# Design review: a nanobody against a GAK system XXXCH domain-containing protein

Target, a GAK system XXXCH domain-containing protein from Desulfonatronovibrio: MDFKTLKSELEKVYANISQQIDNNSMPEVQSLQEFTRLSRMMPMLAEDEWIGEAEDFAHLATQLLQAAKKNDFKTVVQLADSLDDAQRFCHKTFR

Starting nanobody: QVQLQESGGGLVQAGGSLRLSCAASGNTSIIYVMGWYRQAPGKEREFVAAINRRGSTEYADSVKGRFTISRDNAKNTVYLQMNSLKPEDTAVYYCASGSRRYWGQGTQVTVSS

The predicted pose of the binder on its target:
Amino acid sequence: MDFKTLKSELEKVYANISQQIDNNSMPEVQSLQEFTRLSRMMPMLAEDEWIGEAEDFAHLATQLLQAAKKNDFKTVVQLADSLDDAQRFCHKTFR
Amino acid sequence: QVQLQESGGGLVQAGGSLRLSCAASGNTSIIYVMGWYRQAPGKEREFVAAINRRGSTEYADSVKGRFTISRDNAKNTVYLQMNSLKPEDTAVYYCASGSRRYWGQGTQVTVSS
Repeated sequence: MDFKTLKSELEKVYANISQQIDNNSMPEVQSLQEFTRLSRMMPMLAEDEWIGEAEDFAHLATQLLQAAKKNDFKTVVQLADSLDDAQRFCHKTFR
Repeated sequence: QVQLQESGGGLVQAGGSLRLSCAASGNTSIIYVMGWYRQAPGKEREFVAAINRRGSTEYADSVKGRFTISRDNAKNTVYLQMNSLKPEDTAVYYCASGSRRYWGQGTQVTVSS
């Protein structure tokens, strides 16, 4: 999978997850598993100047999945906020 | 729950400098970005500067080159060094953590001509 395809798929999966959280619904674990899988691929395709941000994003995605498995919606909402912020700083991840 | 406390606001002459501080407390382990927004009378709140946990920064065009955001991870505190202040910088400055959820109470910065 090339970077452009990975970025597109990651954006689609995250948009669905974010919409569910904005509607006060817990995202499906299967969607979060896919999001985490795609997020972990980004550091492998990252350039040196943003590989650290890609790793941070993947770590946040893992925390989101873990919080959802614990049915901890408050933490899920907070982590979505952090992922939105990380997305803004990591333009190459979502551009 | 995250709590944000701003300090360092005040009255300063145009061309002067001021340093704002924002201390974060509570569940800070999930915070990735901290930053500053400002709201002048009769205007909407606008972005000023942000810094992520790795030290990467972003600035609004209107403050670039004059303001510097920095972070002390050991203290969970961010700073905004504001140099070459202009009357247009007069506003309430809010510390923010996360784009959606956490704001401080604000600190007034007034720049007189």

The site lay on the target's helices. It combined acidic residues, including E49, E53, D56, D81 and D85, with nonpolar surface at L60, L79, A86 and F89 and a positive charge at R88. The binder's CDR1 lay along target Q78 to F89, CDR2 faced G52 to D56 and F89, and CDR3 reached Q78 and D85.

Residues are numbered sequentially along each chain, not by an antibody scheme. Each round made substitutions in the template, the best design up to that point. All structures and effects on binding described here were computed, not measured.

Round 1. Predicted binding by the R54Y/G98A variant trailed the template's by a wide margin. No reliable pose emerged. In the template, CDR2 residue R54 formed a salt bridge with target D56 and lay against G52, hydrogen-bonding to its backbone, while G98 in CDR3 only grazed target D85. Losing the arginine's charge was the likelier cause, though this round could not separate the substitutions.

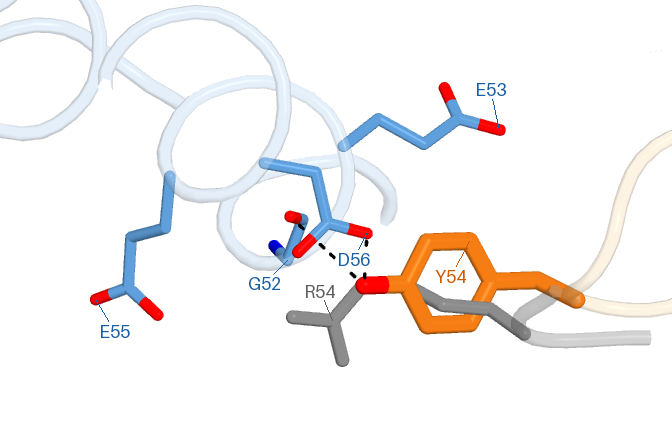
R54Y near target G52, E53, E55 and D56, with the old side chain gray, the new one orange and target residues blue. Only one of the repeated predictions is pictured each time, with dashes for its possible hydrogen bonds; a bond that most other predictions lack is treated as absent in the text.

Round 2. For the V33F variant, we'd expect binding on par with the template's, so the template stayed. The CDR1 phenylalanine rested on target D85 and F89, as valine had. The binder gained backbone hydrogen bonds to target T75, Q78 and S82, but lost the bonds from Y32 to target D56 and from S56 to target E53, along with N52's packing on F89. The larger ring seemed to trade contacts without net benefit.

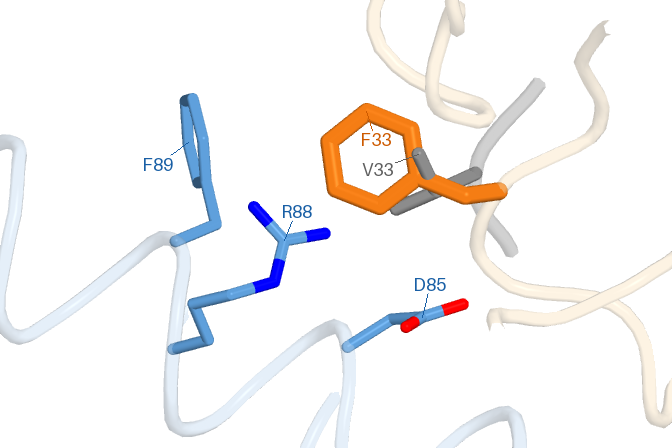
V33F beside target D85, R88 and F89.

Round 3. I30F/V33I appeared detrimental to predicted binding and was dropped. In CDR1, F30 kept the isoleucine's packing on target Q78 and L79 and its backbone hydrogen bond to S82, and also reached T75. I33 touched target D85 and F89 as before. These contacts did not explain the decline, and neither substitution was tested alone.

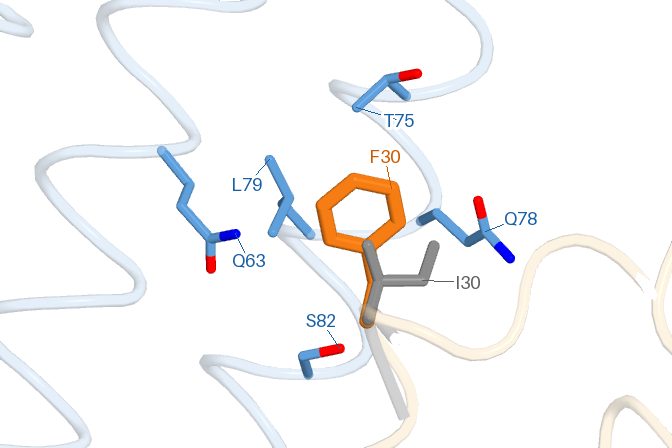
I30F among target Q63, T75, Q78, L79 and S82.

Round 4. Following Y32S/V33I, modelled affinity fell sharply relative to the template, and the binder could not be placed with confidence. Y32 in CDR1 had packed against target D56, L60 and A86 while hydrogen-bonding to D56. Serine keeps a hydroxyl but lacks the ring's reach and surface, which probably mattered, although V33I may have contributed.

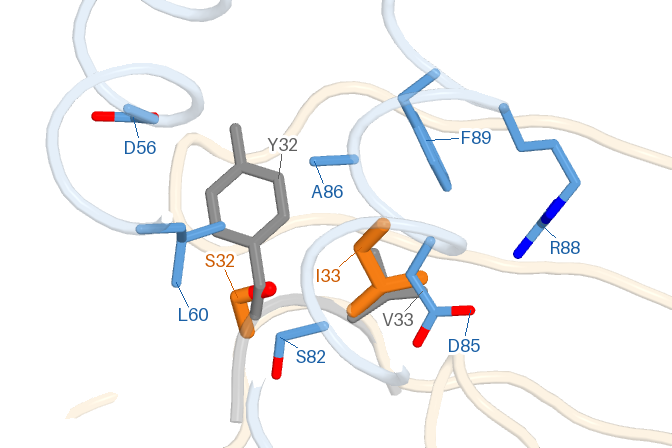
Y32S/V33I laid onto the template's pose, with target D56, L60, S82, D85, A86, R88 and F89.

Round 5. Computed binding by the R54S variant fell far short of the template's, with no dependable pose. Serine is neutral and presumably too short to reach target D56 or the G52 backbone. As a lone substitution, it showed how heavily the predicted interface relied on this arginine.

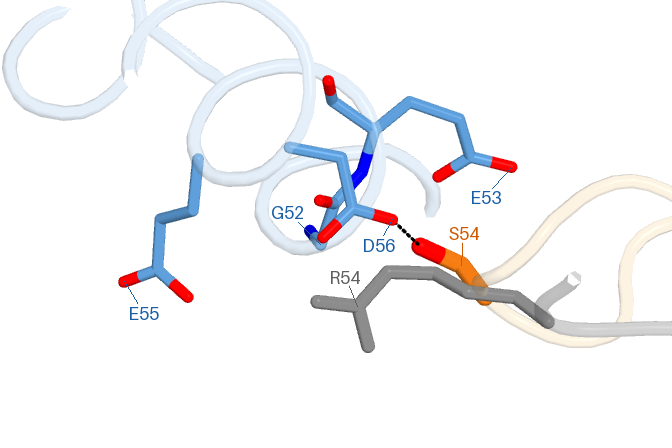
R54S near target G52, E53, E55 and D56.

Round 6. For S97T/S99I, we'd expect about the same binding as the template's, and the pair was not kept. In CDR3, S97 had no stable contact, and threonine merely brushed target D81. I99 exchanged serine's backbone hydrogen bond to target D85 for one to D81, and packed on D85 and R88. Nonpolar bulk may have offered little against such charged neighbours.

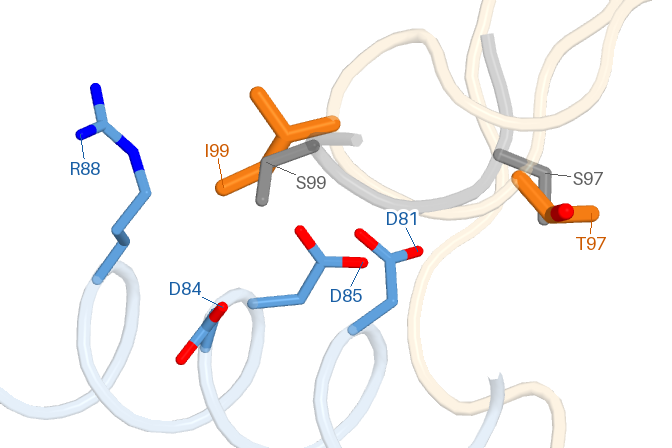
S97T/S99I beside target D81, D84, D85 and R88.

Round 7. R101L appeared inconsequential for predicted binding, leaving the template unchanged. The CDR3 arginine had made only glancing contact with target V77 and D81, whereas leucine packed against D81. In this pose, the positive charge at binder position 101 seemed dispensable.

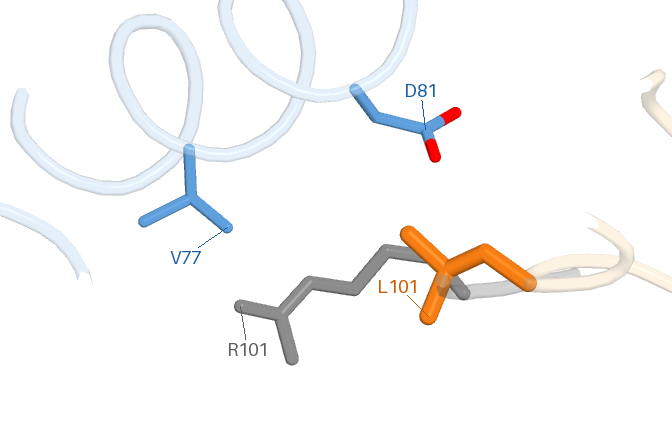
R101L beside target V77 and D81.

Round 8. With R54Y alone, predicted affinity dropped far below the template's, and no trustworthy pose was found. Tyrosine is large and can donate a hydrogen bond, but it cannot form a salt bridge with target D56. This substitution was therefore enough to account for round 1, leaving the effect of G98A unknown.

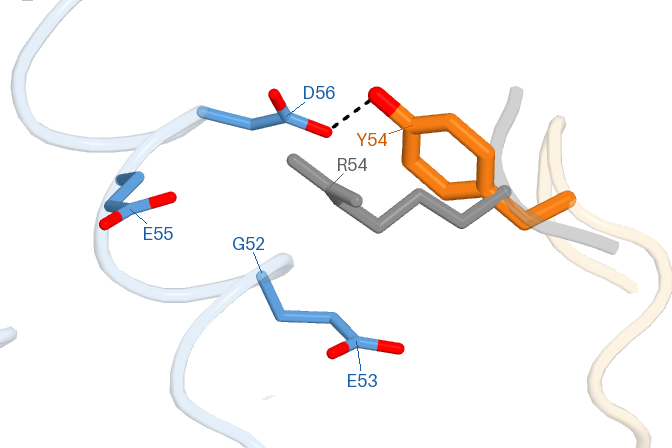
R54Y near target G52, E53, E55 and D56.

Round 9. Modelled binding by the I30S/V33F variant lagged far behind the template's, and its placement was uncertain. Because V33F alone had been neutral, suspicion fell on I30S or the combination. A small polar side chain would give up isoleucine's packing on target Q78 and L79, which may also have steadied the backbone bond to S82.

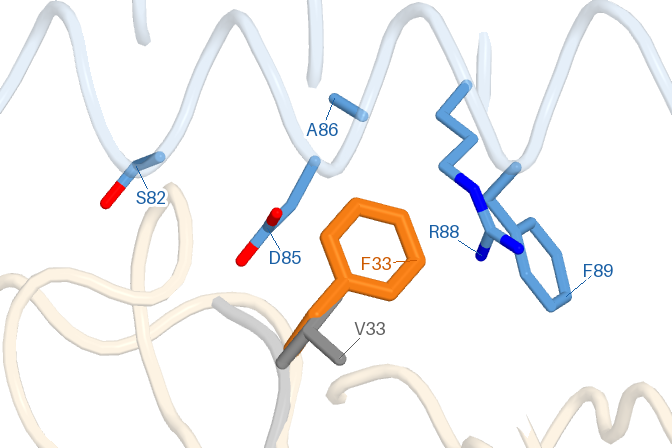
V33F beside target S82, D85, A86, R88 and F89.

Round 10. For V33Y, we'd expect weaker binding than the template's. The model gave no reliable pose. Phenylalanine had been tolerated against target D85 and F89, so the added hydroxyl was the probable difficulty, perhaps through crowding or burial without a partner.

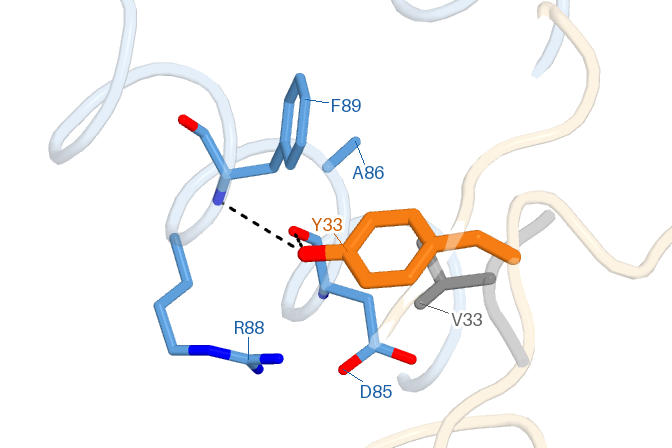
V33Y beside target D85, A86, R88 and F89.

Round 11. Y32R/V33N appeared highly detrimental in the prediction, which yielded no convincing pose. Arginine might in principle pair with target D56, but it would be a poor stand-in for a ring over L60 and A86. Asparagine also put a polar group where valine had met target F89. Either could have been responsible.

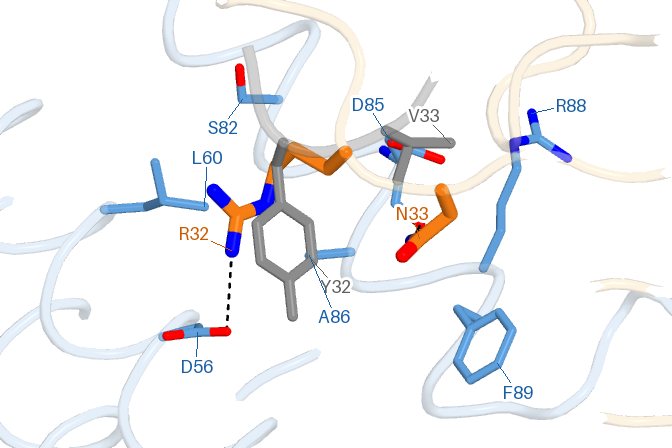
Y32R/V33N among target D56, L60, S82, D85, A86, R88 and F89.

Round 12. After R54K, computed affinity decreased steeply from the template's, again without a dependable pose. Lysine preserved the charge, so charge alone was insufficient. Together with the serine and tyrosine results, this suggested a need for arginine's broad guanidinium group, which could engage target D56 and the G52 backbone at once.

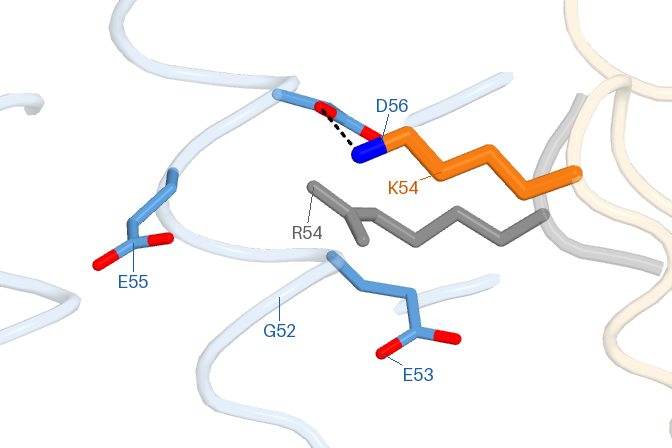
R54K near target G52, E53, E55 and D56.

Round 13. Predicted binding by the S56R variant surpassed the template's, and it became the new template. In CDR2, serine had hydrogen-bonded to target E53 and touched F89. Arginine formed salt bridges with target E49 and E53, bonded to the E49 backbone and packed on W50 and F89, while binder N52 gained a hydrogen bond to E53. A long, positive side chain apparently suited this spot, where acidic and aromatic residues met.

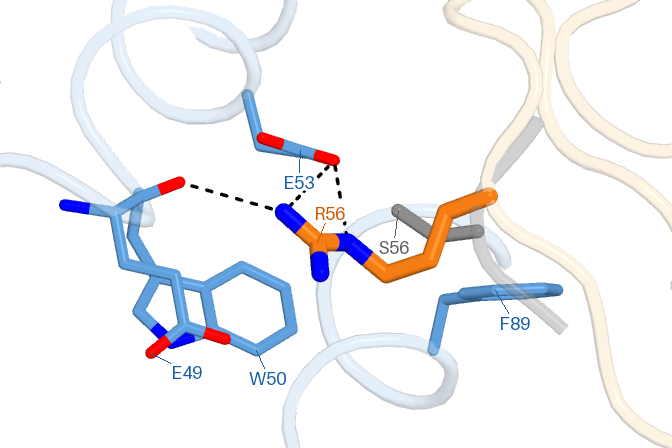
S56R among target E49, W50, E53 and F89.

Round 14. For V33F/G35N, we'd expect weaker binding than that of the S56R template, which was retained. In CDR1, N35 added a hydrogen bond to target D85 where glycine had no steady contact. F33 kept target D85 and F89 but lacked the contact with F94 that valine made in this template. The pose shifted, and binder R100 reached target S18 and D22. However, R56 lost its salt bridge to target E49, and N52 lost hold of E53 and F89. These CDR2 losses may have outweighed the gains.

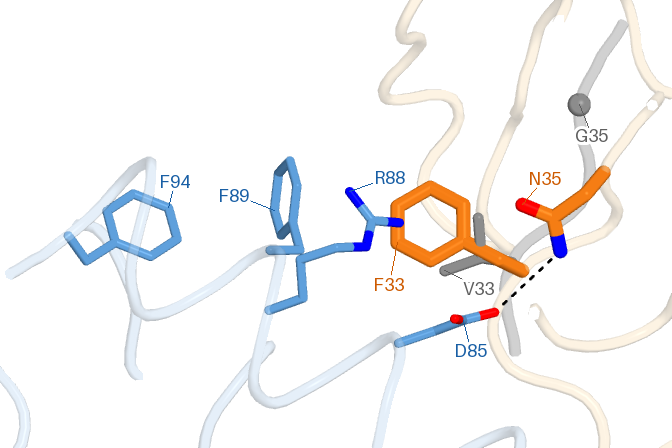
V33F/G35N beside target D85, R88, F89 and F94.

Round 15. V33F/S97R appeared very damaging to modelled binding, and no pose could be trusted. Binder S97 had no steady target contact to lose, so the bulk of arginine, of phenylalanine or of both may have interfered with the fit. An acidic site evidently did not guarantee a benefit from extra positive charge.

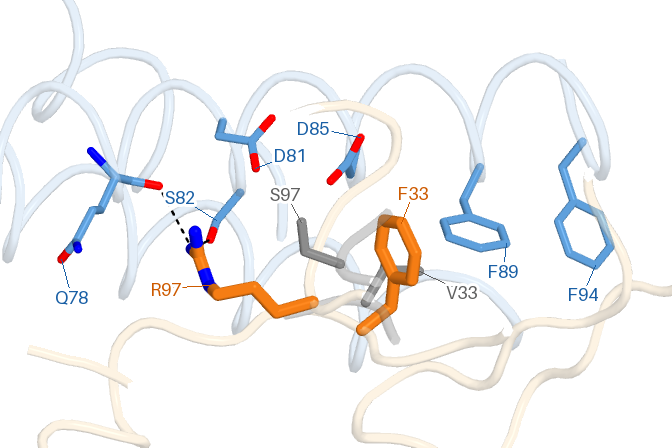
V33F/S97R near target Q78, D81, S82, D85, F89 and F94.

Round 16. Following V33F/R101S, predicted affinity was much lower than the template's. R101, which formed a salt bridge with target D81 in this template, gave way to a serine that hydrogen-bonded to D81 through both side chain and backbone. F33 again missed target F94. As the pose moved, binder E58 gained a salt bridge to target K92, but Y32 lost its contacts with target D56 and N52 its bond to E53. The Y32 hydrogen bond had also gone with V33F alone, hinting that the phenylalanine disturbed its neighbour.

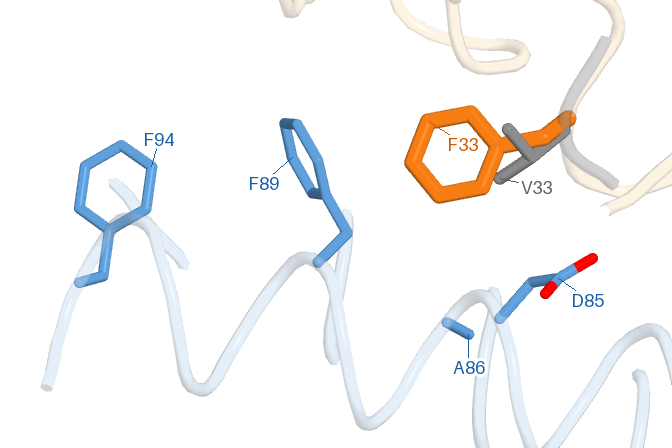
V33F beside target D85, A86, F89 and F94.

Round 17. Computed binding by the T28I variant resembled the template's, and it was not carried forward. Neither threonine nor isoleucine at this CDR1 position made lasting contact with the target, consistent with the lack of effect.

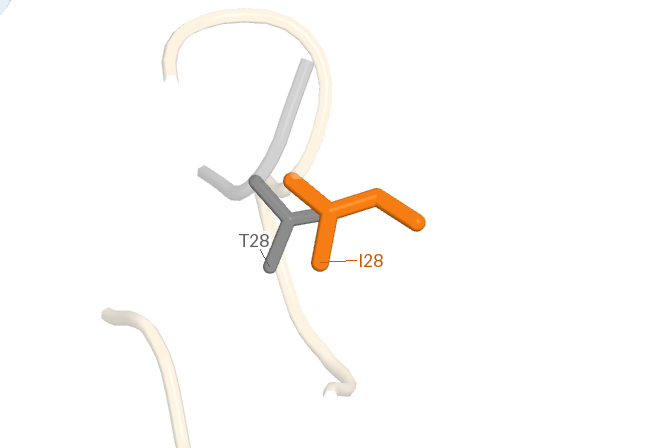
T28I, with no target residue close enough to be drawn.

Round 18. For Y32N/V33F, we'd expect far weaker binding than the template's. Tyrosine had covered target D56, L60, S82 and A86, whereas asparagine touched only L60 and made no hydrogen bond to D56. F33 picked up target A86 but lost F94. Binder S29 and E58 found target Q63 and K92, while S99 and Y102 lost contacts with target D81 and Q78. As in rounds 4 and 11, removing the tyrosine was a plausible cause, but position 33 changed too.

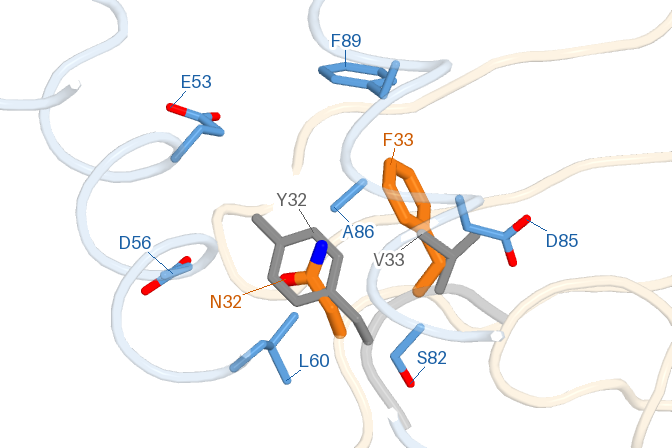
Y32N/V33F among target E53, D56, L60, S82, D85, A86 and F89.

Round 19. G35N/R101S appeared strongly beneficial to predicted binding, and the variant became the template. N35 hydrogen-bonded to target D85 and R88, as an amide that both donates and accepts can do. S101 replaced the salt bridge to target D81 with side-chain and backbone hydrogen bonds, and packed on Q78. The pose shifted, bringing binder I30 onto target T75, Y32 into a backbone bond with S82, and E58 into a salt bridge with R88. Binder N52 lost its bond to target E53, and S99 its bond to D85 and packing on D81. Each substitution had fared poorly alongside V33F, so keeping valine may have mattered. Neither was tested alone, and the credit belonged to the pair.

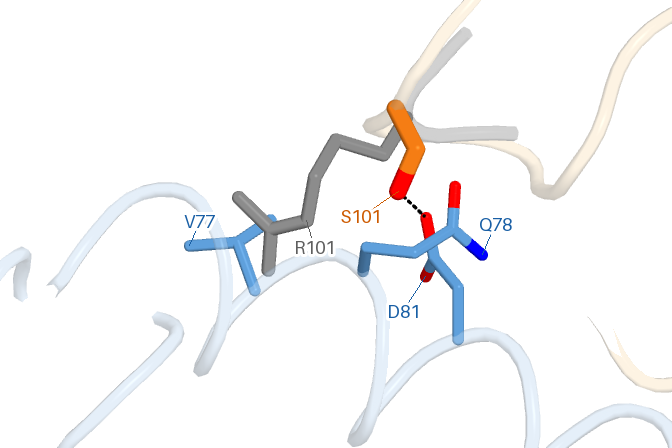
R101S beside target V77, Q78 and D81, with the previous binder laid onto the new pose.

The best design overall carried G35N/S56R/R101S. It had a confidently modelled interface and was predicted to bind far better than the starting nanobody.

Final sequence: QVQLQESGGGLVQAGGSLRLSCAASGNTSIIYVMNWYRQAPGKEREFVAAINRRGRTEYADSVKGRFTISRDNAKNTVYLQMNSLKPEDTAVYYCASGSRSYWGQGTQVTVSS

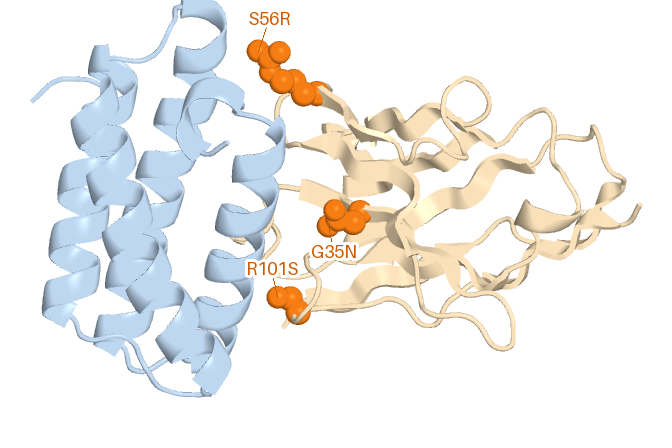
The final complex, with the target pale blue, the binder pale orange and side chains that differ from the start shown as orange spheres.

For this target, the predictions favored arginine at binder positions 54 and 56, the first engaging target G52 and D56 and the second E49, E53 and F89. In CDR1, they favored isoleucine at 30 against target Q78 and L79, tyrosine at 32 across D56, L60 and A86, and compact valine at 33 against D85 and F89, although the evidence for 30 and 32 came from paired substitutions. They also favored the small polar pair N35 and S101, bonding to target D85, R88 and D81. In that final pose, binder E58 and R100 formed salt bridges with target R88 and D22.

The predictions argued against replacing binder R54, even with lysine, and against variants that removed Y32 or put serine at 30 or arginine at 97. Aromatic residues at 33 were neutral at best, and nonpolar substitutions at 28, 99 and 101 brought no expected gain.